# Reading an antibody interface with a RelE/ParE family toxin

The starting design is an antibody Fv that lies against a mostly helical face of a type II toxin-antitoxin system RelE/ParE family toxin. Its heavy chain supplies the hydrophobic contacts, and acidic side chains from both chains meet a basic patch nearby. Every structure and outcome here is a computer prediction, and none comes from a binding experiment.

Target sequence: MTTIVNYSDSFISQLDAEFNYLRKKVGSRASSEWLAQIMKRFETKVKPFPLSCPRCDEAMVLGYDNYYEYIDAKSQCRVIYRFNEQVTALLFIRTRQDLRDQLFQLVLMSP

Starting design: VH: QVQLVQSGAEVKKPGASVKVSCKASGMTFSGSNIHWVRQAPGQGLEWMGYIYLRNGNTKYNEKFKGKATMTSDTSASTAYMELSSLRSDDTAVYYCARSFMVSPELSYWGQGTTVTVSS VL: DIVMTQSPSTLSASVGDRVTITCKASQSINKALAWYQQKPGKAPKLLIDDADILDSGVPSRFSGSGSGTEFTLTISSLQPDDFATYFCQQYKSFPLTFGQGTKLEIK

The predicted pose of the binder on its target:
């Protein structure tokens, strides 16, 4: 059996921003297919094995040890997710820049 | 490899209702908006509204409020549109089309469903 | 509602011609404009997004330009496969609206 994967508003916003960036370079269909494959690989990995990804170091610094980082080998895009009986995908990012600040805002805004 | 496959053609009498389906396949993420667009014979394209598959939220073109009802089955990746109180001027091809997340450009289209309303 | 007006409504042309189709918006839509091709009995096919970005697989003889209220679709050298109806569509604001279409016919 597999765990449920939820997607936060911040994740959806970042995924949409990446789509809008990519479609201006390669068009809407190619961009949509590329991102869909990243999401397929993410879900295939974490639904059956939610603890299989490394812990998110930036969250550890903030005192939280239930945050994980999925790195998509093909695209090098990253999904930061939290696991507590279910997977919650929180951030979709290409770089680690400002990750600590992003996580701080999410944790603070979601007590 | 996103595909949108619609239900088959329908012939209805005035006053009846019809429900058209649009199954999205090849999508691994349910964050898509499914739009409905109609095209009356020999006419242009007219946007009717969308449904967000992730949560079932809808947005209607004001012109079609009360005529069209959009629903979804997220687990089956299927959107539905029901047309009520059919009239002869509801005769058209009804397309579903997909936009990615909150972005509204229509990158994928179903094959269309012909609805014919005649006495 | 943002009204999209295409011109001409019908265009007759020969293979090899350069053709231009114009689309005007009733208010600024920045670059939030798409172009579609539709052949008889078929669904519309996305050609151009963001006013000037070709979708994948679209031949390079198609190009788009414009921003604000005036937009053009150009086919640099018309091929037999290009005889179809063309629609512009704005996606700046809801409701989404299409131009009335331009039917491109063989001369």
């Amino acid at each position: 059996m597999t765990t449920i994967v939820n997607y936060s508003d911040s994740f959806i916003s970042q995924l949409d921003a990446e789509f809008n960036y990519l479609r201006k370079k390669v068009g809407s269909r190619a961009s949509s297919e590329w991102l869909a494959q990243i999401m397929k690989r993410f879900e295939t990995k974490v639904k059956p094995f939610p603890l299989s990804c490394p812990r998110c170091d930036e969250a550890m610094v903030l005192g939280y040890d239930n945050y994980y980082e999925y790195i998509d080998a093909k695209s090098q895009c990253r999904v930061i997710y939290r696991f507590n009986e279910q997977v919650t995908a929180l951030l979709f990012i290409r770089t680690r820049q400002d990750l600590r600040d992003q996580l701080f805002q999410l944790v603070l805004m979601s007590p | 490899q996103v595909q949108l496959v619609q239900s088959g053609a329908e012939v209805k009498k005035p006053g009846a209702s019809v429900k058209v389906s649009c199954k999205a396949s090849g999508m691994t993420f349910s964050g898509s908006n499914i739009h409905w667009v109609r095209q009356a014979p020999g006419q242009g394209l007219e946007w009717m509204g969308y449904i967000y598959l992730r949560n079932g939220n809808t947005k209607y073109n004001e012109k079609f409020k009360g005529k069209a009802t959009m629903t979804s089955d997220t687990s089956a990746s299927t959107a539905y549109m029901e047309l009520s109180s059919l009239r002869s001027d509801d005769t058209a091809v009804y397309y579903c089309a997909r936009s990615f997340m909150v972005s509204p450009e229509l990158s994928y289209w179903g094959q269309g469903t012909t609805v014919t309303v005649s006495s | 509602d943002i009204v999209m007006t295409q011109s001409p409504s019908t265009l007759s042309a020969s293979v090899g011609d350069r053709v231009t189709i114009t689309c005007k918006a009733s208010q600024s839509i920045n670059k939030a404009l798409a172009w579609y091709q539709q052949k008889p009995g078929k669904a519309p096919k996305l050609l151009i997004d963001d006013a000037d970005i070709l979708d994948s697989g679209v031949p390079s003889r198609f190009s788009g330009s414009g921003s604000g209220t005036e937009f053009t679709l150009t086919i640099s050298s018309l091929q037999p496969d290009d005889f179809a109806t063309y629609f512009c569509q704005q996606y700046k604001s809801f409701p989404l609206t299409f131009g009335q279409g331009t039917k491109l016919e063989i001369k």

Numbering is sequential along each chain. Antibody residues are marked heavy or light, and all others belong to the target. Each variant is built on the incumbent, the best design so far, and compared with it.

## 1. Light D49E

Q: Light Asp49, a framework residue, salt-bridges to Arg23 and hydrogen-bonds to Ser28. What does lengthening it do?

A: Computed binding goes down. Glutamate keeps a bond to Ser28 and touches Gly27 but loses the salt bridge, suggesting that the longer acid fits less well.

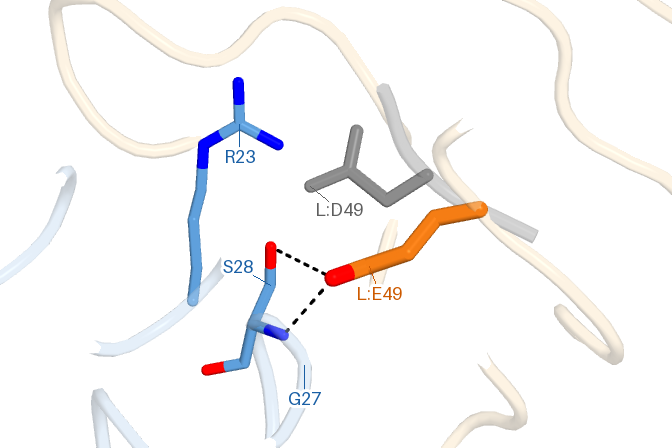
Light D49E, with the old side chain gray, the new one orange, and target Arg23, Gly27 and Ser28 blue. Each close-up shows one of several predicted models, with close polar atoms joined by dashes; the text counts only contacts that most of the models share.

## 2. Heavy F29S

Q: Heavy Phe29 in CDR-H1 rests against Tyr7, Ile12 and Leu15. How does serine compare?

A: It underperforms in silico. The model cannot place this variant reliably, though losing a large hydrophobic ring is a plausible cause.

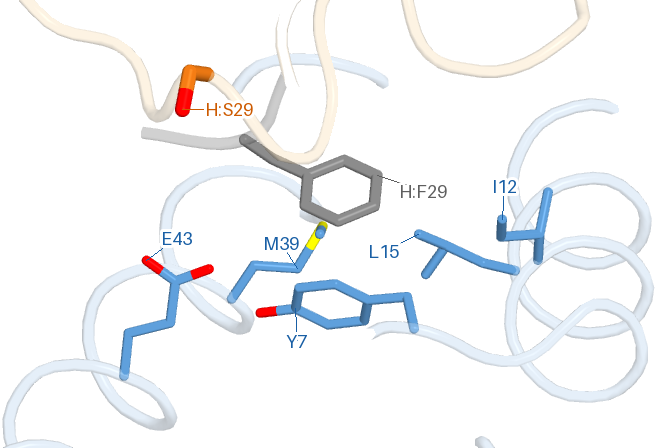
Heavy F29S near target Tyr7, Ile12 and Leu15.

## 3. Light D49S

Q: What if light Asp49, the partner of Arg23 and Ser28, becomes serine?

A: This is a predicted loss, with an uncertain pose. Serine cannot form a salt bridge, so both charge and length probably matter here.

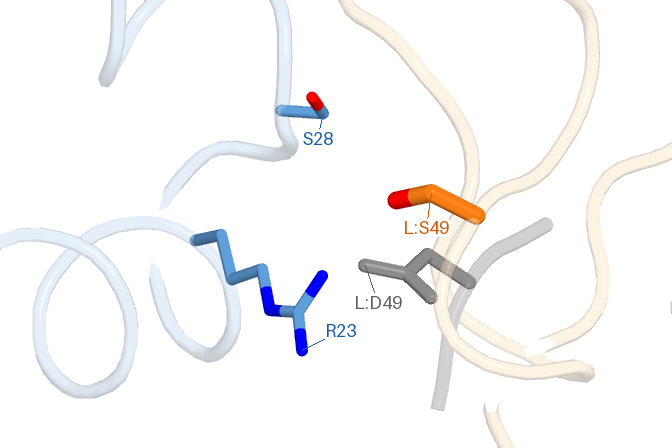
Light D49S beside target Arg23 and Ser28.

## 4. Heavy T28S

Q: Heavy Thr28 in CDR-H1 leans on Lys40. What follows from removing its methyl group?

A: The mutation is computed to be unfavorable. The methyl may aid packing, but there is no dependable pose to confirm that.

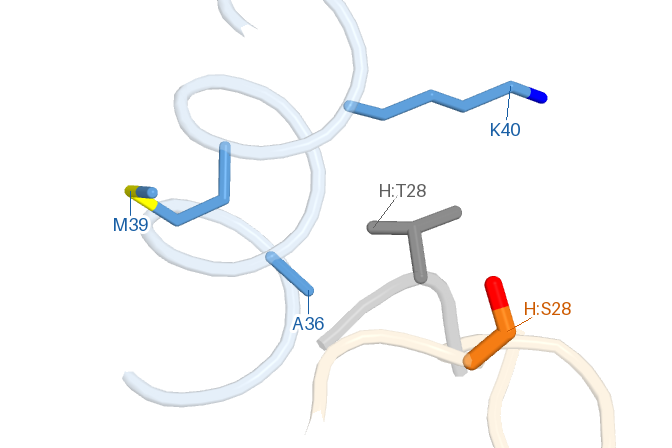
Heavy T28S, laid onto the earlier pose, near target Ala36, Met39 and Lys40.

## 5. Heavy G31A

Q: Heavy Gly31 in CDR-H1 has no consistent target contact. What does adding a methyl do?

A: Computed binding goes up, and this variant becomes the incumbent. Alanine nestles against Ala36 and Met39, which also gain contacts from heavy Phe100 and heavy Met101, respectively. Better hydrophobic packing along this helix seems to outweigh hydrogen bonds lost to Ser32 and Asp16.

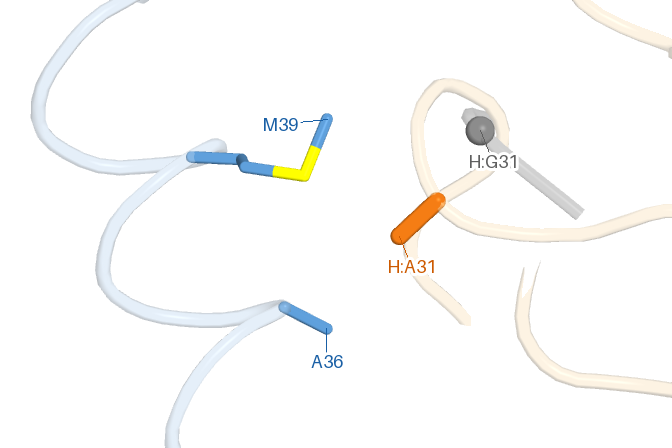
Heavy G31A near target Ala36 and Met39, with the old binder laid onto the new pose.

## 6. Heavy F100V/light D55W

Q: Heavy Phe100 in CDR-H3 contacts Leu15, Phe19, Ser32, Leu35 and Ala36, while light Asp55 in CDR-L2 pairs with Arg29. How do valine and tryptophan fare in their places?

A: They bring a large predicted loss and leave the pose unresolved. Valine probably underfills the hydrophobic site and tryptophan cannot supply the charge, but their effects cannot be separated.

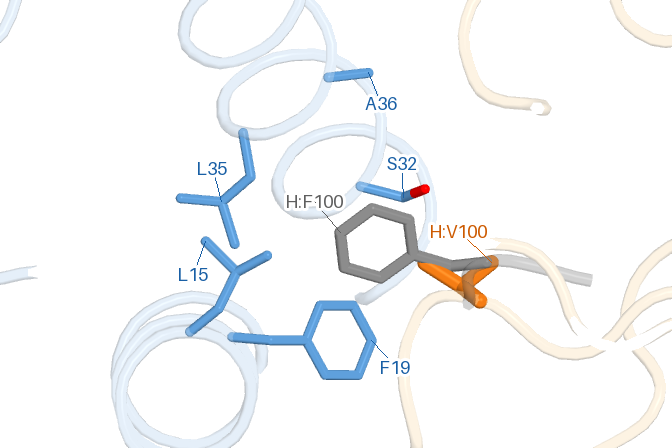
Heavy F100V among target Leu15, Phe19, Ser32, Leu35 and Ala36.

## 7. Heavy A31S/Y52S

Q: Heavy Ala31 touches Ala36 and Met39, and heavy Tyr52 in CDR-H2 grazes Tyr7. What if both become serine?

A: Computed binding is about level, and the incumbent stays. Heavy Ser31 retains only Met39, while heavy Ser52 has no lasting contact. The two effects may be small or may cancel.

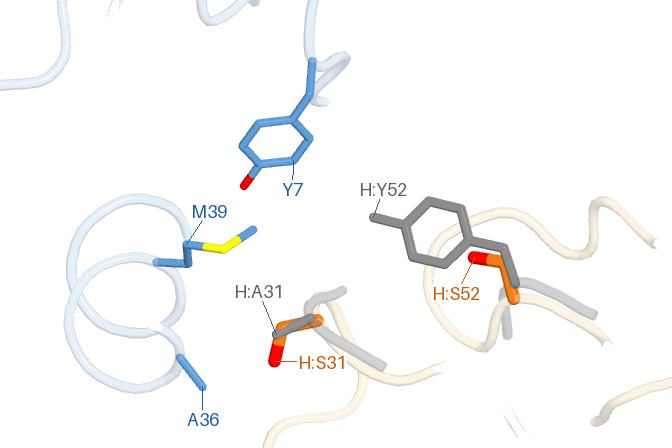
Heavy A31S/Y52S with target Tyr7, Ala36 and Met39.

## 8. Heavy E105H

Q: Heavy Glu105 in CDR-H3 forms a salt bridge with Arg23. What happens with histidine?

A: Computed binding goes down sharply. Histidine touches Arg23 without the salt bridge, the pose shifts, and some packing on Leu15, Ala36 and Met39 disappears. The charge pair may help position the whole interface.

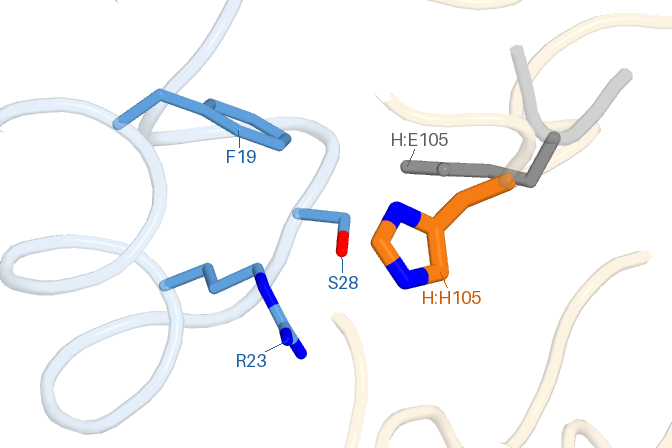
Heavy E105H near target Phe19, Arg23 and Ser28.

## 9. Heavy P104S/light A32K

Q: Neither heavy Pro104 in CDR-H3 nor light Ala32 in CDR-L1 steadily touches the target. What comes of serine and lysine there?

A: The pair outperforms in silico and is carried forward. The contacts do not explain why: serine gains no partner, and lysine sits near the similarly charged Arg23. Neither mutation can be credited alone.

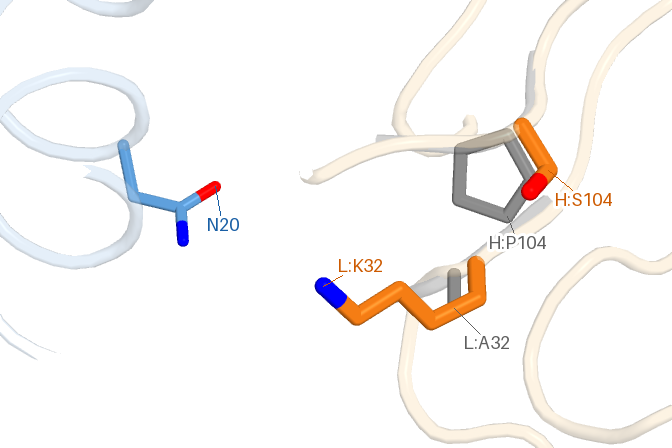
Heavy P104S/light A32K with target Asn20.

## 10. Light D55E

Q: Light Asp55 makes a salt bridge to Arg29. How does a longer acid perform?

A: The predicted loss is large. Glutamate lies against Gly27 and Ser28 and bonds to the backbone of Ser28 and Arg29, giving up the salt bridge. Its extra reach apparently misplaces the charge.

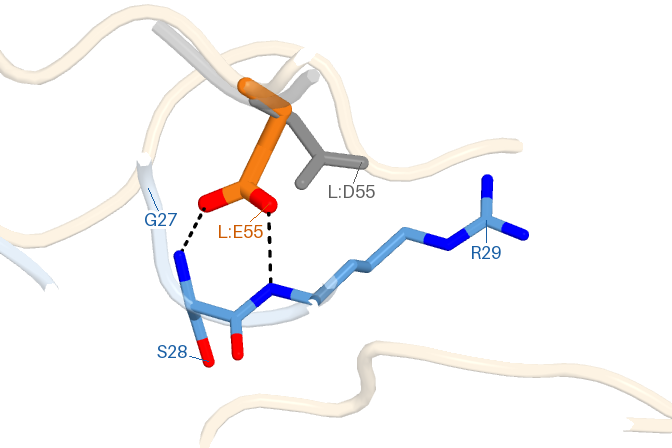
Light D55E near target Gly27, Ser28 and Arg29, with the old binder laid onto the new pose.

## 11. Light I53Y

Q: Light Ile53 in CDR-L2 lies against Arg23. What does tyrosine do here?

A: It is computed to be unfavorable. Tyrosine contacts Val26 and Gly27 instead, hydrogen-bonding to the Val26 backbone. That seems a poor trade for packing against Arg23.

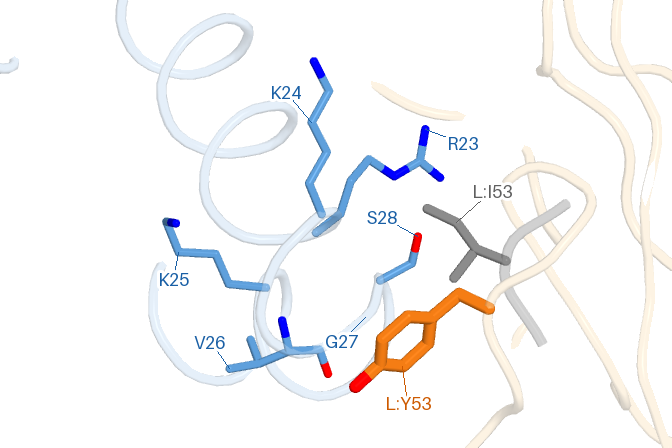
Light I53Y beside target residues Arg23 through Ser28.

## 12. Light D50F

Q: Light Asp50 in CDR-L2 packs against Arg23 and salt-bridges to both it and Lys24. What is the effect of phenylalanine?

A: Predicted binding is essentially unchanged, so the incumbent remains. The ring still touches Arg23, and a new salt bridge from heavy Arg98 to Glu33 may help offset the lost ones.

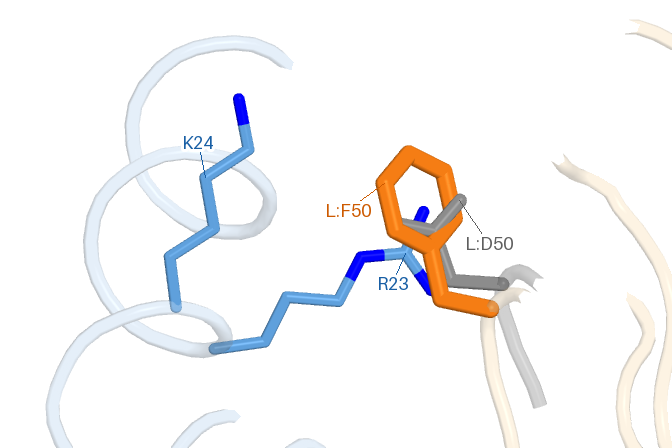
Light D50F beside target Arg23 and Lys24.

## 13. Light D49E

Q: Light Asp49 still engages Arg23 and Ser28. How does glutamate fare in the present incumbent?

A: It underperforms badly in silico. This time it keeps both the salt bridge and bonding to Ser28, while heavy Ser30 loses its hydrogen bond to Glu43. The local contacts offer little explanation, though the added length may disturb the wider fit.

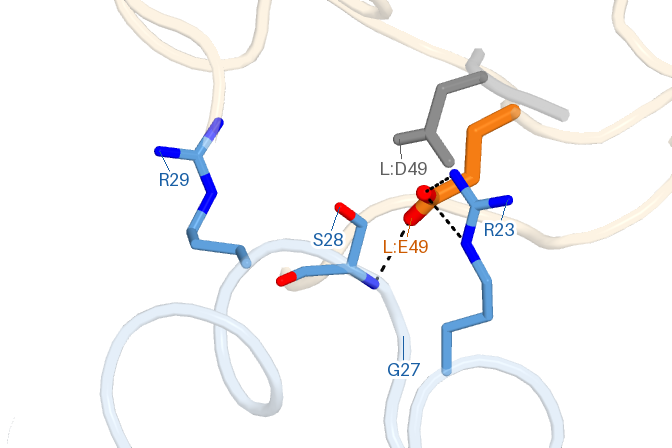
Light D49E with target Arg23, Gly27, Ser28 and Arg29.

## 14. Light I53Q

Q: What if light Ile53, which rests on Arg23, becomes polar glutamine?

A: Computed binding goes down. Glutamine only brushes Arg23 and Lys24. As with tyrosine, reduced packing against Arg23 is the likely cost.

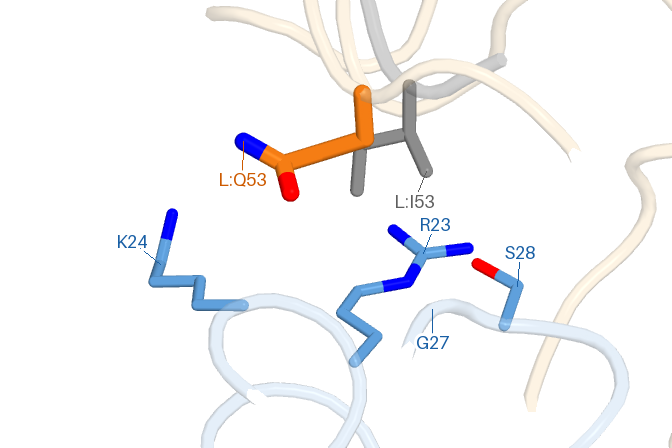
Light I53Q near target Arg23, Lys24, Gly27 and Ser28.

## 15. Heavy Y108W

Q: Heavy Tyr108 in CDR-H3 packs against Arg29 and hydrogen-bonds to it. How does tryptophan compare?

A: The result is a predicted loss. The larger ring keeps the packing but not the hydrogen bond, which suggests a role for the tyrosine hydroxyl.

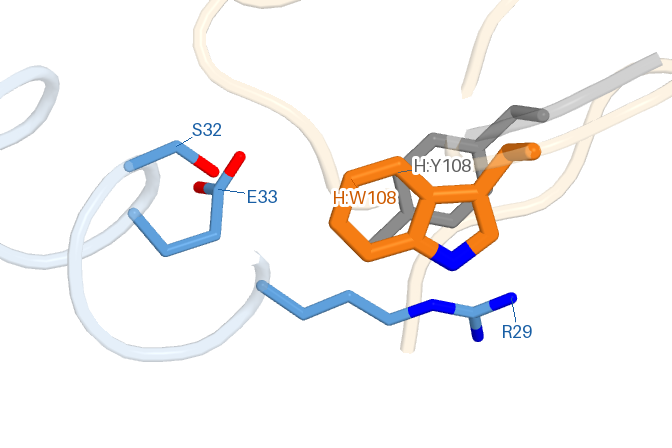
Heavy Y108W with target Arg29, Ser32 and Glu33.

## 16. Heavy Y52A

Q: Heavy Tyr52 makes only glancing contact with Tyr7. What follows from trimming it to alanine?

A: A predicted gain makes this the incumbent. Alanine has no steady contact itself, but heavy Arg54 leaves Glu43 to settle on Tyr7, and heavy Thr28 bonds to the Ala36 backbone. Removing the ring may give its neighbors room.

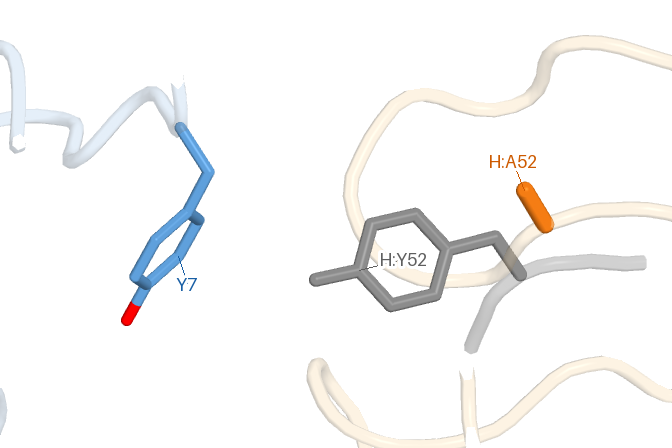
Heavy Y52A near target Tyr7.

## 17. Heavy A31S/R54N

Q: Heavy Ala31 sits against Ala36 and Met39, and heavy Arg54 in CDR-H2 against Tyr7. What do serine and asparagine do?

A: Together they are computed to be unfavorable. Serine keeps both contacts, whereas asparagine scarcely reaches Tyr7. That lost packing may be responsible, although a polar group beside Met39 could also contribute.

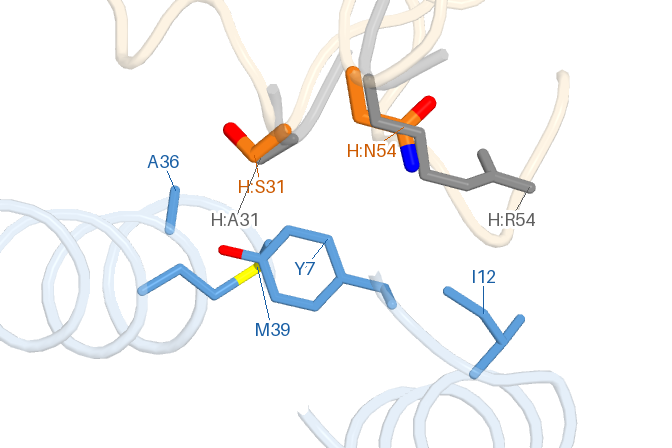
Heavy A31S/R54N with target Tyr7, Ile12, Ala36 and Met39.

## 18. Heavy S103K

Q: Heavy Ser103 in CDR-H3 touches Phe19. What happens with lysine?

A: Computed binding goes down steeply. Lysine still meets Phe19 but brings positive charge close to Arg23, and heavy Val102 loses its own Phe19 contact. Repulsion and crowding are both plausible.

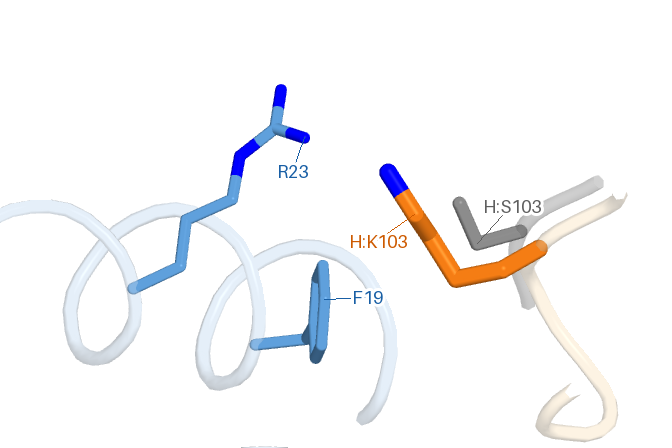
Heavy S103K beside target Phe19 and Arg23.

## The final design and what the target favors

The best design carries heavy G31A/Y52A/P104S and light A32K. It far outperforms the start in silico, and its interface is predicted with confidence.

Final design: VH: QVQLVQSGAEVKKPGASVKVSCKASGMTFSASNIHWVRQAPGQGLEWMGYIALRNGNTKYNEKFKGKATMTSDTSASTAYMELSSLRSDDTAVYYCARSFMVSSELSYWGQGTTVTVSS VL: DIVMTQSPSTLSASVGDRVTITCKASQSINKKLAWYQQKPGKAPKLLIDDADILDSGVPSRFSGSGSGTEFTLTISSLQPDDFATYFCQQYKSFPLTFGQGTKLEIK

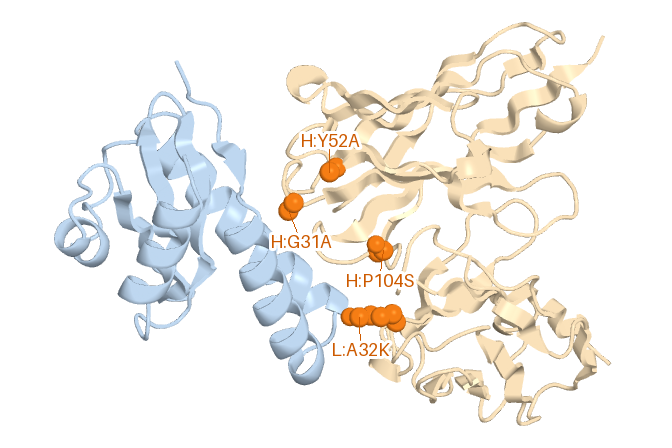
The final complex, with the target pale blue, the binder pale orange, and side chains that differ from the start as orange spheres.

The predictions favor a hydrophobic center, with heavy Phe100, heavy Met101 and heavy Val102 covering the helical surface around Leu15, Phe19 and Met39. Beside it, they favor a small nonpolar side chain at heavy 31, threonine at heavy 28, and alanine at heavy 52, with heavy Arg54 reaching Tyr7. Heavy Phe29 is preferred to serine in the starting design, though it is not among the final contacts.

Around Arg23 and Arg29, the predictions favor precisely placed acids: glutamate at heavy 105 and aspartate at light 49 and light 55. Light Ile53 and heavy Tyr108 add packing against these arginines, while light Asp50 appears replaceable.

The changes to avoid, by these predictions, are lengthening the acids at light 49 or light 55, removing the charge at light 49 or heavy 105, putting polar side chains at light 53, and placing lysine at heavy 103. The cost of positive charge seems to depend on position, since light Lys32 is tolerated near Arg23.